Nanobody mutations against a sigma-70 family sigma factor

The surface this nanobody covers is a mostly helical patch of charged, polar and hydrophobic side chains. It lies near the N-terminus of the target sequence, a sigma-70 family RNA polymerase sigma factor from Cytophagales, or possibly one domain of it. All structures and binding changes here come from a computer model's assessment of predicted interfaces, and none is measured.

Target: MPKQTPDIHEDESLIRAYQNSGDMQVVGVLFKKYMHLVYGVCLKYFKNKEESQDAVMQIFEKLTDKLQTQEVDNFKSWLYVLSKNHCLMQLRSVKYKNQQVTKDIDSTHVESDLLMHHNDEPLLEEDLQELEKCIEELQNEQKRCIELFYLENRSYKEVEEATNYDLKKVKSYIQNGKRNLKICMEKNSER

Starting nanobody: EVQLQESGGGLVQAGGSLRLSCAASGSVDSISSFGWYRQAPGKQREVVAVIVTEDNAYYVDSVKGRFTISRDNAKNTVYLQMNSLKPEDTAVYYCNVLIRRGTRINEWGKGTLVTVSS

Predicted structure:
């Protein structure tokens, strides 16, 4: 409990600053701290890099709306639940649409990306590209463990089995990998 | 019950400096963070800086490198050192505290006017 207190206070302060000002930079900083968590949750459910990146952007939109009015005791946990629920609802929606796809294709010309000039998300897209670069810059062992743990949603023991690293090293690689990702993301945002 | 008193505002020419202070009194052991906000006439209030610990602060991009927030825990006081001031910094500056006492409560100071002339 003591080790989590400083992060909780920082998160609470940023949430309050957002609520007090509506400043999108503030909530962006808060989201960037946990963007790897959101991406990992999305990868768990969609198992697809592009869909997960899109979902991260959609979750950020929901977060900015919900945080304006909600009291949040533990932002990390709250964001995890928000992300999980978004992914589950998206999977329900995709399943429903796939059952309906053959019924609605014929009469509507769907102009895909050319009709969608919504650049509300370019800031997050740059952050996602930055996250991808930071993952690639990890040491091989850290990268491998991070990918297995978040991308393939494997437990520590399953990562141990897949890599043949002992459990202590697996935990260390994941913890150090997460720390290095946070440092990398923070360093790039200050430039 | 925390009460906030800002000081240090005034008139300064562009390029000049001011240091704002905000002293907190009352139930000060429940304060988790301090913040500085500003509001120009006819505009929405905006965040300037927030500080959690002496080594953990956030700044809005428009003031990074020019403004420094700091806190003195012994005096329960937050400071905002404002350097290289611009006319765009003209606003009423408000001190804010986040209090953690069962619920999360904002407490606000009355504000101090900063005017930066060209």
């Amino acid at each position: 409990m003591p080790k989590q207190t400083p992060d909780i206070h920082e998160d609470e302060s940023l949430i309050r600053a957002y609520q007090n000002s509506g400043d999108m930079q503030v909530v962006g900083v808060l989201f960037k701290k946990y963007m790897h968590l959101v991406y990992g949750v999305c990868l768990k459910y969609f198992k697809n890099k592009e869909e997960s990146q899109d979902a991260v952007m959609q979750i950020f939109e929901k977060l900015t709306d919900k945080l304006q009015t909600q009291e949040v005791d533990n932002f990390k946990s709250w964001l995890y639940v928000l992300s999980k629920n978004h992914c589950l609802m998206q999977l329900r929606s995709v399943k429903y649409k796939n059952q309906q796809v053959t019924k609605d294709i014929d009469s509507t010309h769907v102009e895909s990306d050319l009709l969608m000039h919504h650049n509300d998300e370019p800031l997050l897209e740059e952050d996602l590209q930055e996250l991808e670069k930071c993952i690639e810059e990890l040491q091989n062992e850290q990268k491998r463990c991070i990918e297995l743990f978040y991308l393939e949603n494997r437990s520590y023991k399953e990562v141990e089995e897949a890599t043949n690293y002992d459990l202590k090293k697996v935990k260390s690689y994941i913890q150090n990998g997460k720390r290095n990702l946070k440092i990398c993301m923070e360093k790039n945002s200050e430039r | 019950e925390v009460q906030l008193q800002e000081s240090g505002g005034g008139l300064v020419q562009a390029g000049g400096s001011l240091r704002l202070s905000c002293a907190a009194s009352g139930s000060v052991d429940s304060i988790s963070s301090f913040g500085w906000y500003r509001q120009a006439p006819g505009k929405q209030r905006e965040v300037v800086a927030v500080i959690v610990t002496e080594d953990n602060a956030y700044y809005v991009d428009s003031v990074k490198g020019r403004f420094t927030i700091s806190r003195d825990n012994a005096k329960n006081t937050v400071y905002l050192q404002m350097n290289s001031l611009k006319p765009e910094d003209t606003a009423v500056y408000y001190c804010n505290v986040l209090i953690r006492r069962g619920t999360r409560i904002n407490e606000w100071g009355k504000g101090t006017l900063v005017t930066v002339s060209s």

Numbering runs sequentially along each chain, with no antibody scheme. Every mutation is in the binder, and each round is compared with the running best, initially the starting nanobody.

1. What happens with leucine in place of Ser33 in CDR1 and phenylalanine in place of Arg100 in CDR3? The pair is predicted to be strongly deleterious. Ser33 hydrogen-bonds to the target's Ser13, and Arg100 forms a salt bridge with its Glu12. Neither hydrophobic replacement can make these bonds, and the model cannot place the variant reliably.

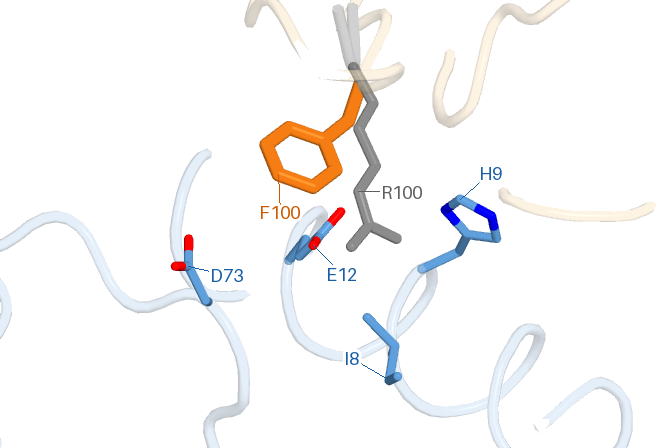
Phenylalanine in place of Arg100, overlaid on the earlier pose near target His9, Glu12 and Asp73, with the old side chain gray, the new orange and target residues blue. Each close-up shows one of several predicted models, with close polar atoms joined by dashes; the text follows the consensus of the predictions, so the two can differ.

2. How does histidine fare in place of Asn96 in CDR3? It is predicted to be highly deleterious. Asn96 only grazes the target's Asn20, yet the variant has no dependable pose. The ring may be too bulky, but so faint a contact explains little.

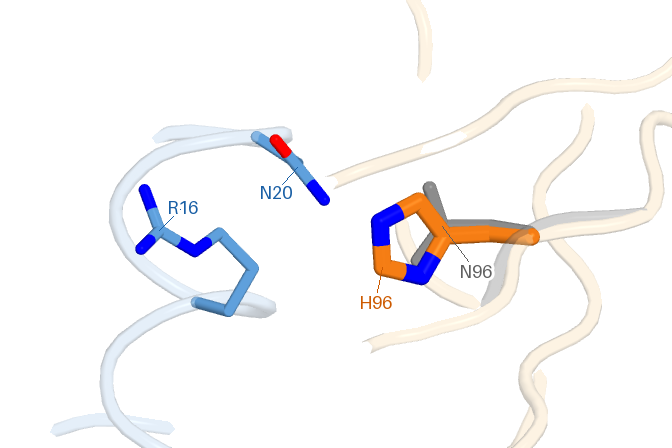
Histidine in place of Asn96, overlaid on the earlier pose near target Arg16 and Asn20.

3. What about phenylalanine in place of Ser32 and threonine in place of Ser33, both in CDR1? A strongly deleterious effect is predicted. Ser32 brushes the target's His9 while Ser33 bonds to its Ser13. Threonine keeps a hydroxyl, but both replacements add bulk, and either could account for the variant's uncertain placement.

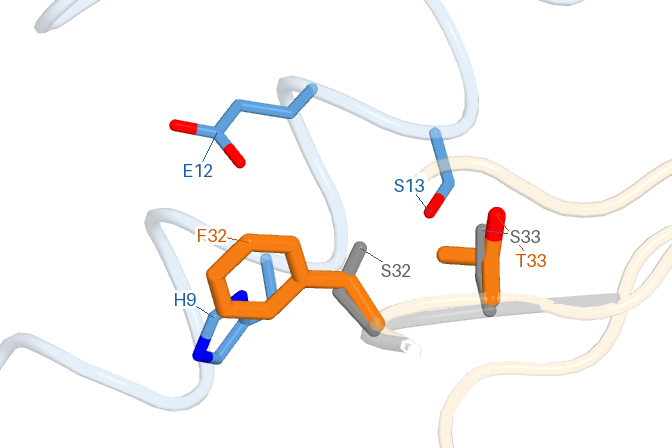
Phenylalanine and threonine in place of Ser32 and Ser33, overlaid on the earlier pose near target His9, Glu12 and Ser13.

4. What comes of arginine in place of Asn56 in CDR2, with leucine in place of Arg104 in CDR3? The combination is predicted to be beneficial and becomes the running best. At position 56, a hydrogen bond to the target's Glu10 becomes a salt bridge. Leu104 still rests against target Glu12 but gives up arginine's salt bridges to Glu12 and Asp73. The binder's Ser32 also gains a hydrogen bond to target His9. Neither mutation can be credited alone.

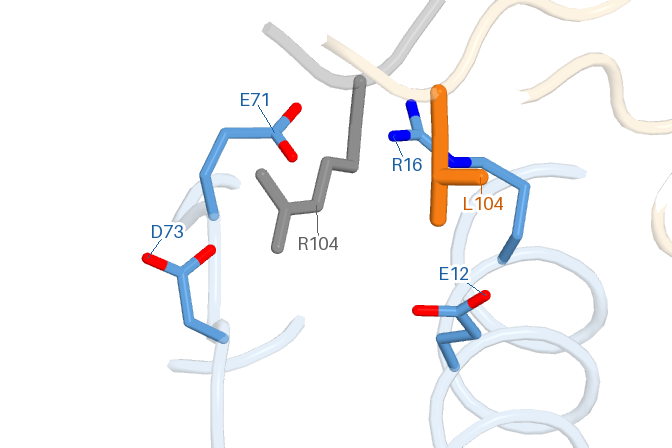
Leucine in place of Arg104, with target Glu12, Arg16, Glu71 and Asp73.

5. How does CDR2 respond to leucine in place of Arg56 and glutamate in place of Tyr58? Together they are predicted to be severely deleterious, and no trustworthy pose emerges. Leucine cannot keep the salt bridge to target Glu10. Tyr58 hydrogen-bonds to that residue and lies against target Leu14 and Val29, so glutamate would probably meet both a like charge and a greasy surface.

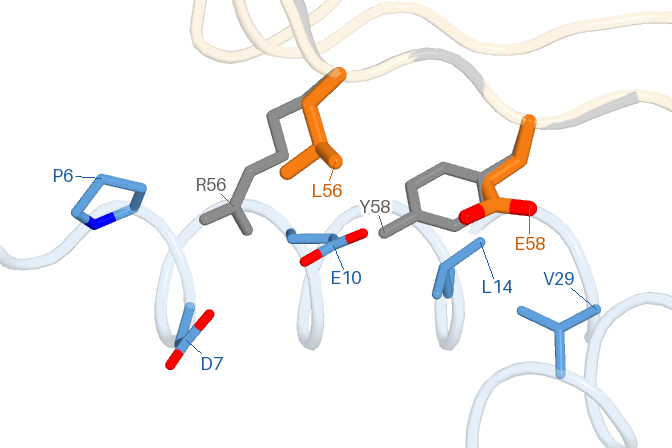
Leucine and glutamate in place of Arg56 and Tyr58, overlaid on the earlier pose near target Glu10, Leu14 and Val29.

6. What follows from glycine in place of Tyr58 and aspartate in place of Asn106 in CDR3? This pair is predicted to be strongly deleterious. Glycine removes the ring covering target Leu14 and Val29. Aspartate puts a charge where Asn106 touches target Arg16 and hydrogen-bonds to Asn20. The binder's position becomes uncertain, and the two effects cannot be separated.

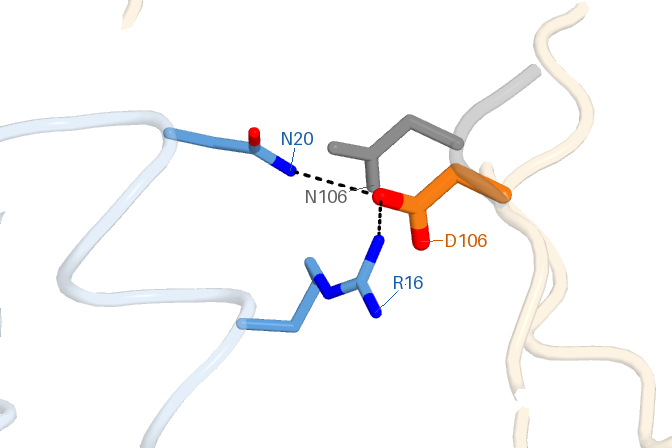
Aspartate in place of Asn106, with target Arg16 and Asn20.

7. What does lysine do in place of Leu98 in CDR3? The mutation is predicted to be highly deleterious. Leu98 sits against the target's Ser13 and Arg16, where lysine would bring one positive charge close to another. That may be why the model finds no convincing arrangement.

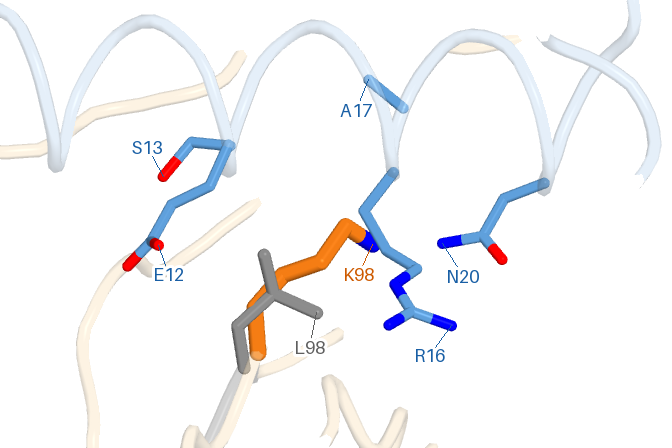
Lysine in place of Leu98, overlaid on the earlier pose near target Glu12, Ser13 and Arg16.

8. And aspartate in place of Leu104? It is predicted to be deleterious. Asp104 gains a salt bridge to target Arg16, but brings its negative charge close to Glu12, which leucine simply leaned on. The bond from binder Ser32 to target His9 also disappears. These costs seem to outweigh the new ion pair.

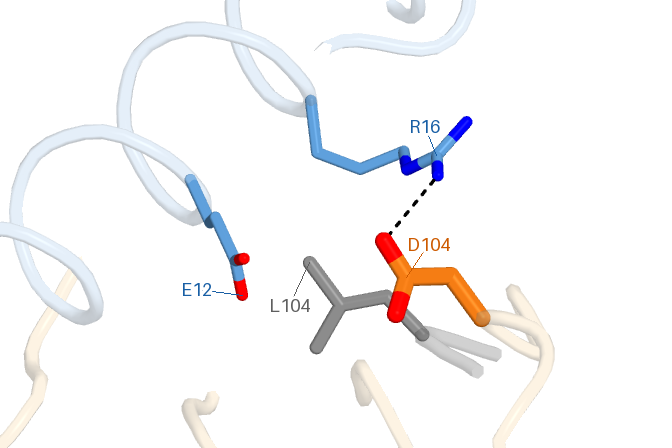
Aspartate in place of Leu104, with target Glu12 and Arg16.

9. What is the effect of histidine in place of Ser32? This mutation is predicted to be strongly beneficial and joins the running best. Serine offered only a hydrogen bond to target His9. Histidine bonds to His9 and Glu12, adds a backbone bond to His9, and nestles against His9 and Ser13. A polar ring apparently both fills the space and satisfies its neighbors. Meanwhile, the binder's Leu104 takes over from Asn106 in contacting target Arg16.

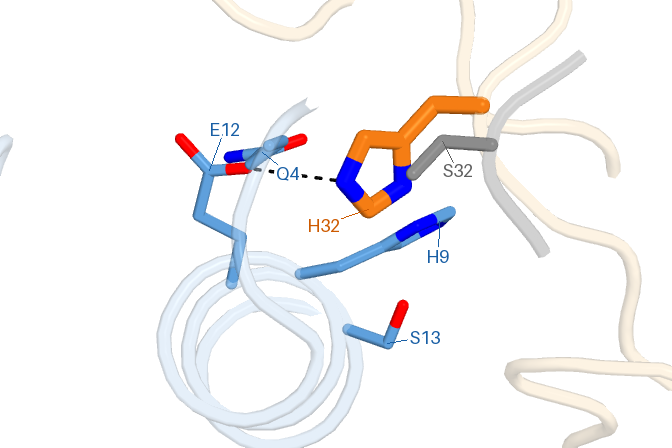
Histidine in place of Ser32, with target His9, Glu12 and Ser13.

10. How do tyrosine in place of Ser33 and glutamine in place of Leu104 fare? They are predicted to be severely deleterious, leaving the pose in doubt. Tyrosine may be too large for the spot where serine bonds to target Ser13. Glutamine puts a polar amide where leucine lies along target Glu12 and Arg16. Either could be responsible.

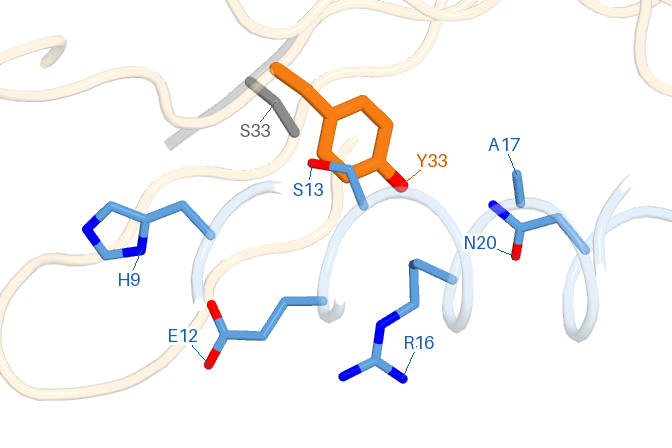
Tyrosine in place of Ser33, with target His9, Ser13 and Arg16.

11. What about phenylalanine in place of Tyr58, with arginine in place of Leu104? The predicted effect is strongly deleterious, with no reliable placement. Phenylalanine keeps the ring that meets target Leu14, Val26 and Val29, losing just a hydroxyl. Arginine, present in the starting design, returns a positive charge to a position now touching target Arg16. Repulsion is plausible, but this round does not isolate it.

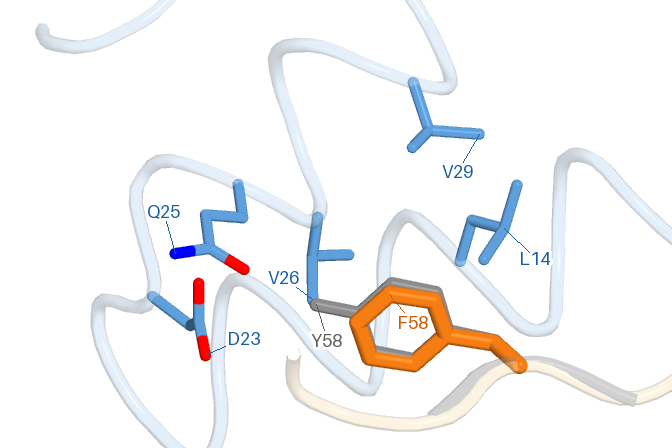
Phenylalanine in place of Tyr58, overlaid on the earlier pose near target Leu14, Val26 and Val29.

12. What does aspartate in place of Asn106 do on its own? It is predicted to be deleterious. Asp106 keeps the hydrogen bond to target Asn20 and adds a salt bridge to Arg16, but the binder's Leu104 loses its side-chain contact with that arginine. As in round 8, pairing an acid with Arg16 appears to cost more than it returns.

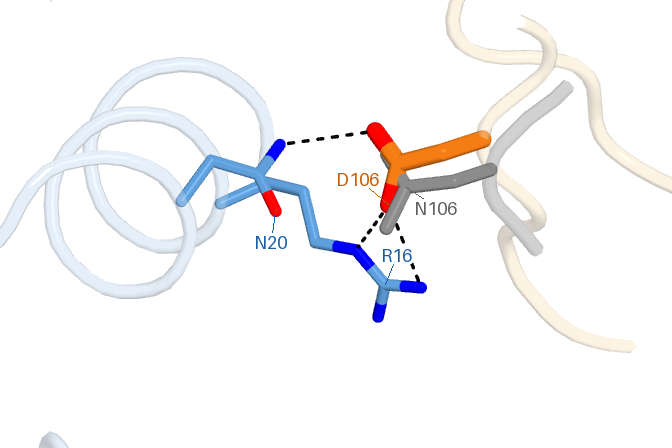
Aspartate in place of Asn106, beside target Arg16 and Asn20.

13. How does tyrosine fare in place of Thr103 in CDR3? A highly deleterious change is predicted. Threonine only skims the target's Arg16 and Glu71, and tyrosine makes no lasting contact with the target. The contacts do not explain so large an effect.

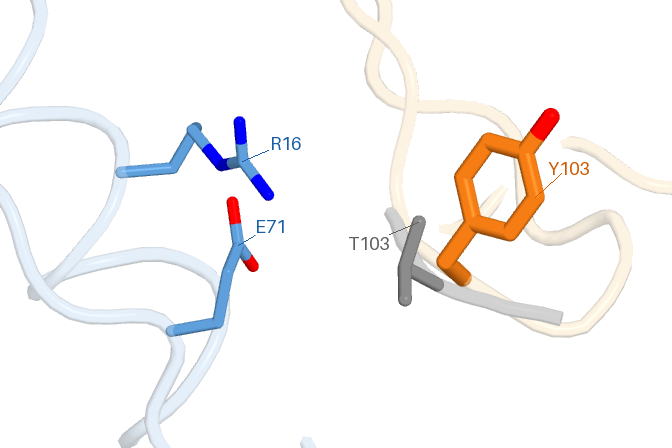
Tyrosine in place of Thr103, with target Arg16 and Glu71.

14. What results from proline in place of Val52 in CDR2 and threonine in place of Ile105 in CDR3? The pair is predicted to be beneficial, and both enter the running best. Valine lay against target His9 and Glu10. Proline meets Glu10 and Ser13, and its backbone hydrogen-bonds to His9, perhaps helped by a stiffer loop. Position 105 has no persistent target contact before or after, though an indirect contribution remains possible.

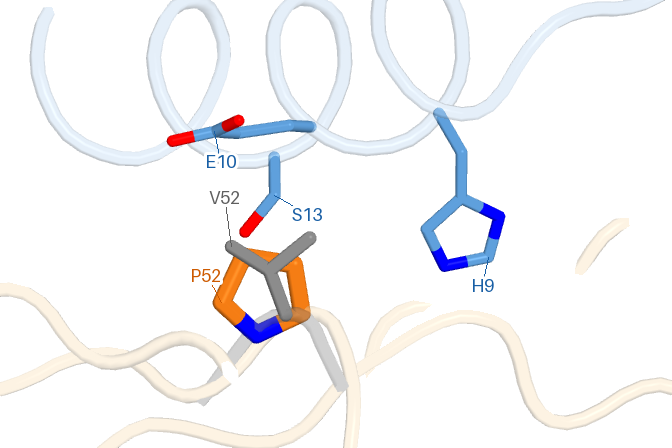
Proline in place of Val52, with target His9, Glu10 and Ser13.

15. What happens with tyrosine in place of His32 and phenylalanine in place of Tyr58? The combination is predicted to be neutral, so the running best stands. Tyr32 keeps the backbone bond to target His9 and the bond to Glu12, but loses histidine's other bonds to His9 and its contact with Ser13. The binder's Thr53 now touches His9. Phe58 covers target Leu14 and Val29 as tyrosine did, which suggests that arginine was the larger problem in round 11.

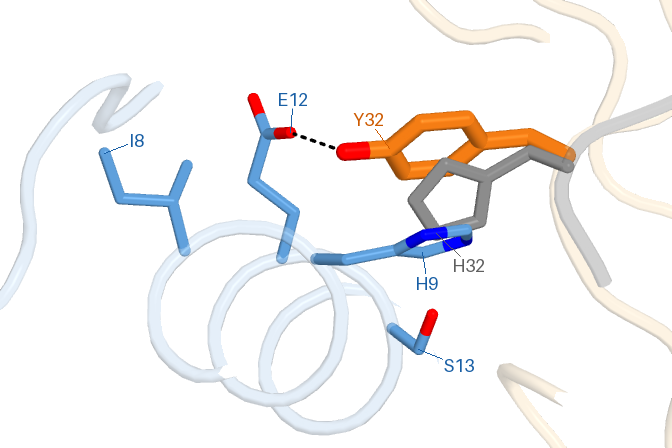
Tyrosine in place of His32, with target His9, Glu12 and Ser13.

16. What does serine do in place of His32? This reversion is predicted to be strongly deleterious. The bonds to target His9 and Glu12 vanish, leaving only a glancing contact with His9. The binder's Leu98 gains contact with target Ser13, apparently too little to compensate. The result supports the lesson of round 9.

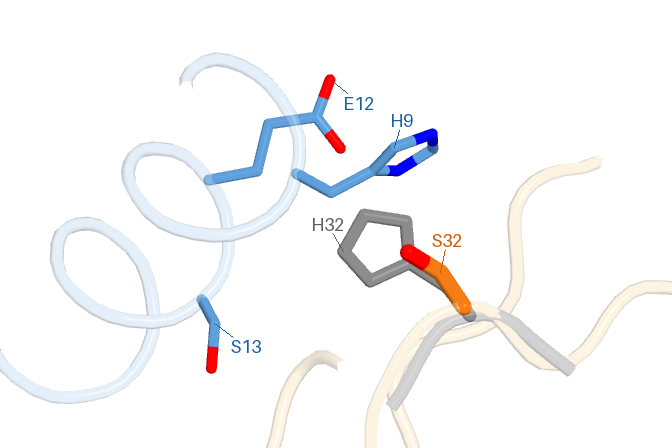
Serine in place of His32, with target His9, Glu12 and Ser13.

The best design overall comes from round 14 and carries His32, Pro52, Arg56, Leu104 and Thr105. Its interface is modelled with confidence, and it is predicted to bind far better than the starting nanobody.

Final nanobody: EVQLQESGGGLVQAGGSLRLSCAASGSVDSIHSFGWYRQAPGKQREVVAVIPTEDRAYYVDSVKGRFTISRDNAKNTVYLQMNSLKPEDTAVYYCNVLIRRGTLTNEWGKGTLVTVSS

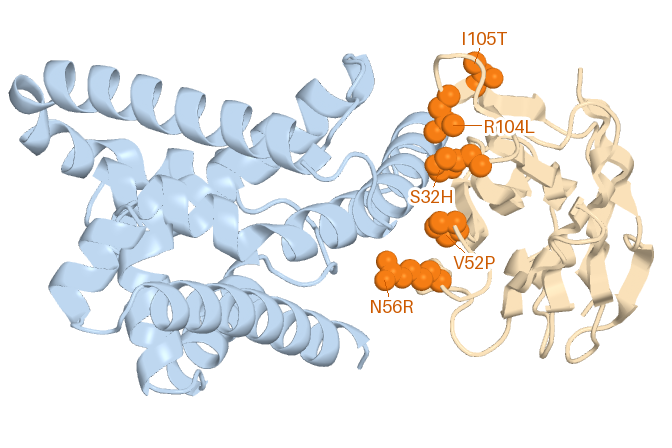
The final complex, with the target pale blue, the binder pale orange and side chains that differ from the start as orange spheres.

What does this target want from a binder? The clearest preference in the predictions is a hydrogen-bonding ring at binder position 32, against target His9 and Glu12. They also favor arginines at 56 and 100 for target Glu10 and Glu12, a small serine at 33 for Ser13, proline at 52, and an aromatic ring at 58 over Leu14 and Val29. These preferences rest on paired mutations and are less certain.

Around target Arg16 and Asn20, the predictions favor uncharged side chains: leucine at binder positions 98 and 104, and asparagine at 106. The framework, never varied here, completes the interface, with Tyr37 and Trp108 on target Asn20, Val47 on Ser21 and Asp23, and Asp61 on Gln25.

The predictions disfavor lysine at 98, aspartate at 104 or 106 despite the salt bridge each offers, and the larger rings tried at 96 and 103, even though those positions hardly meet the target.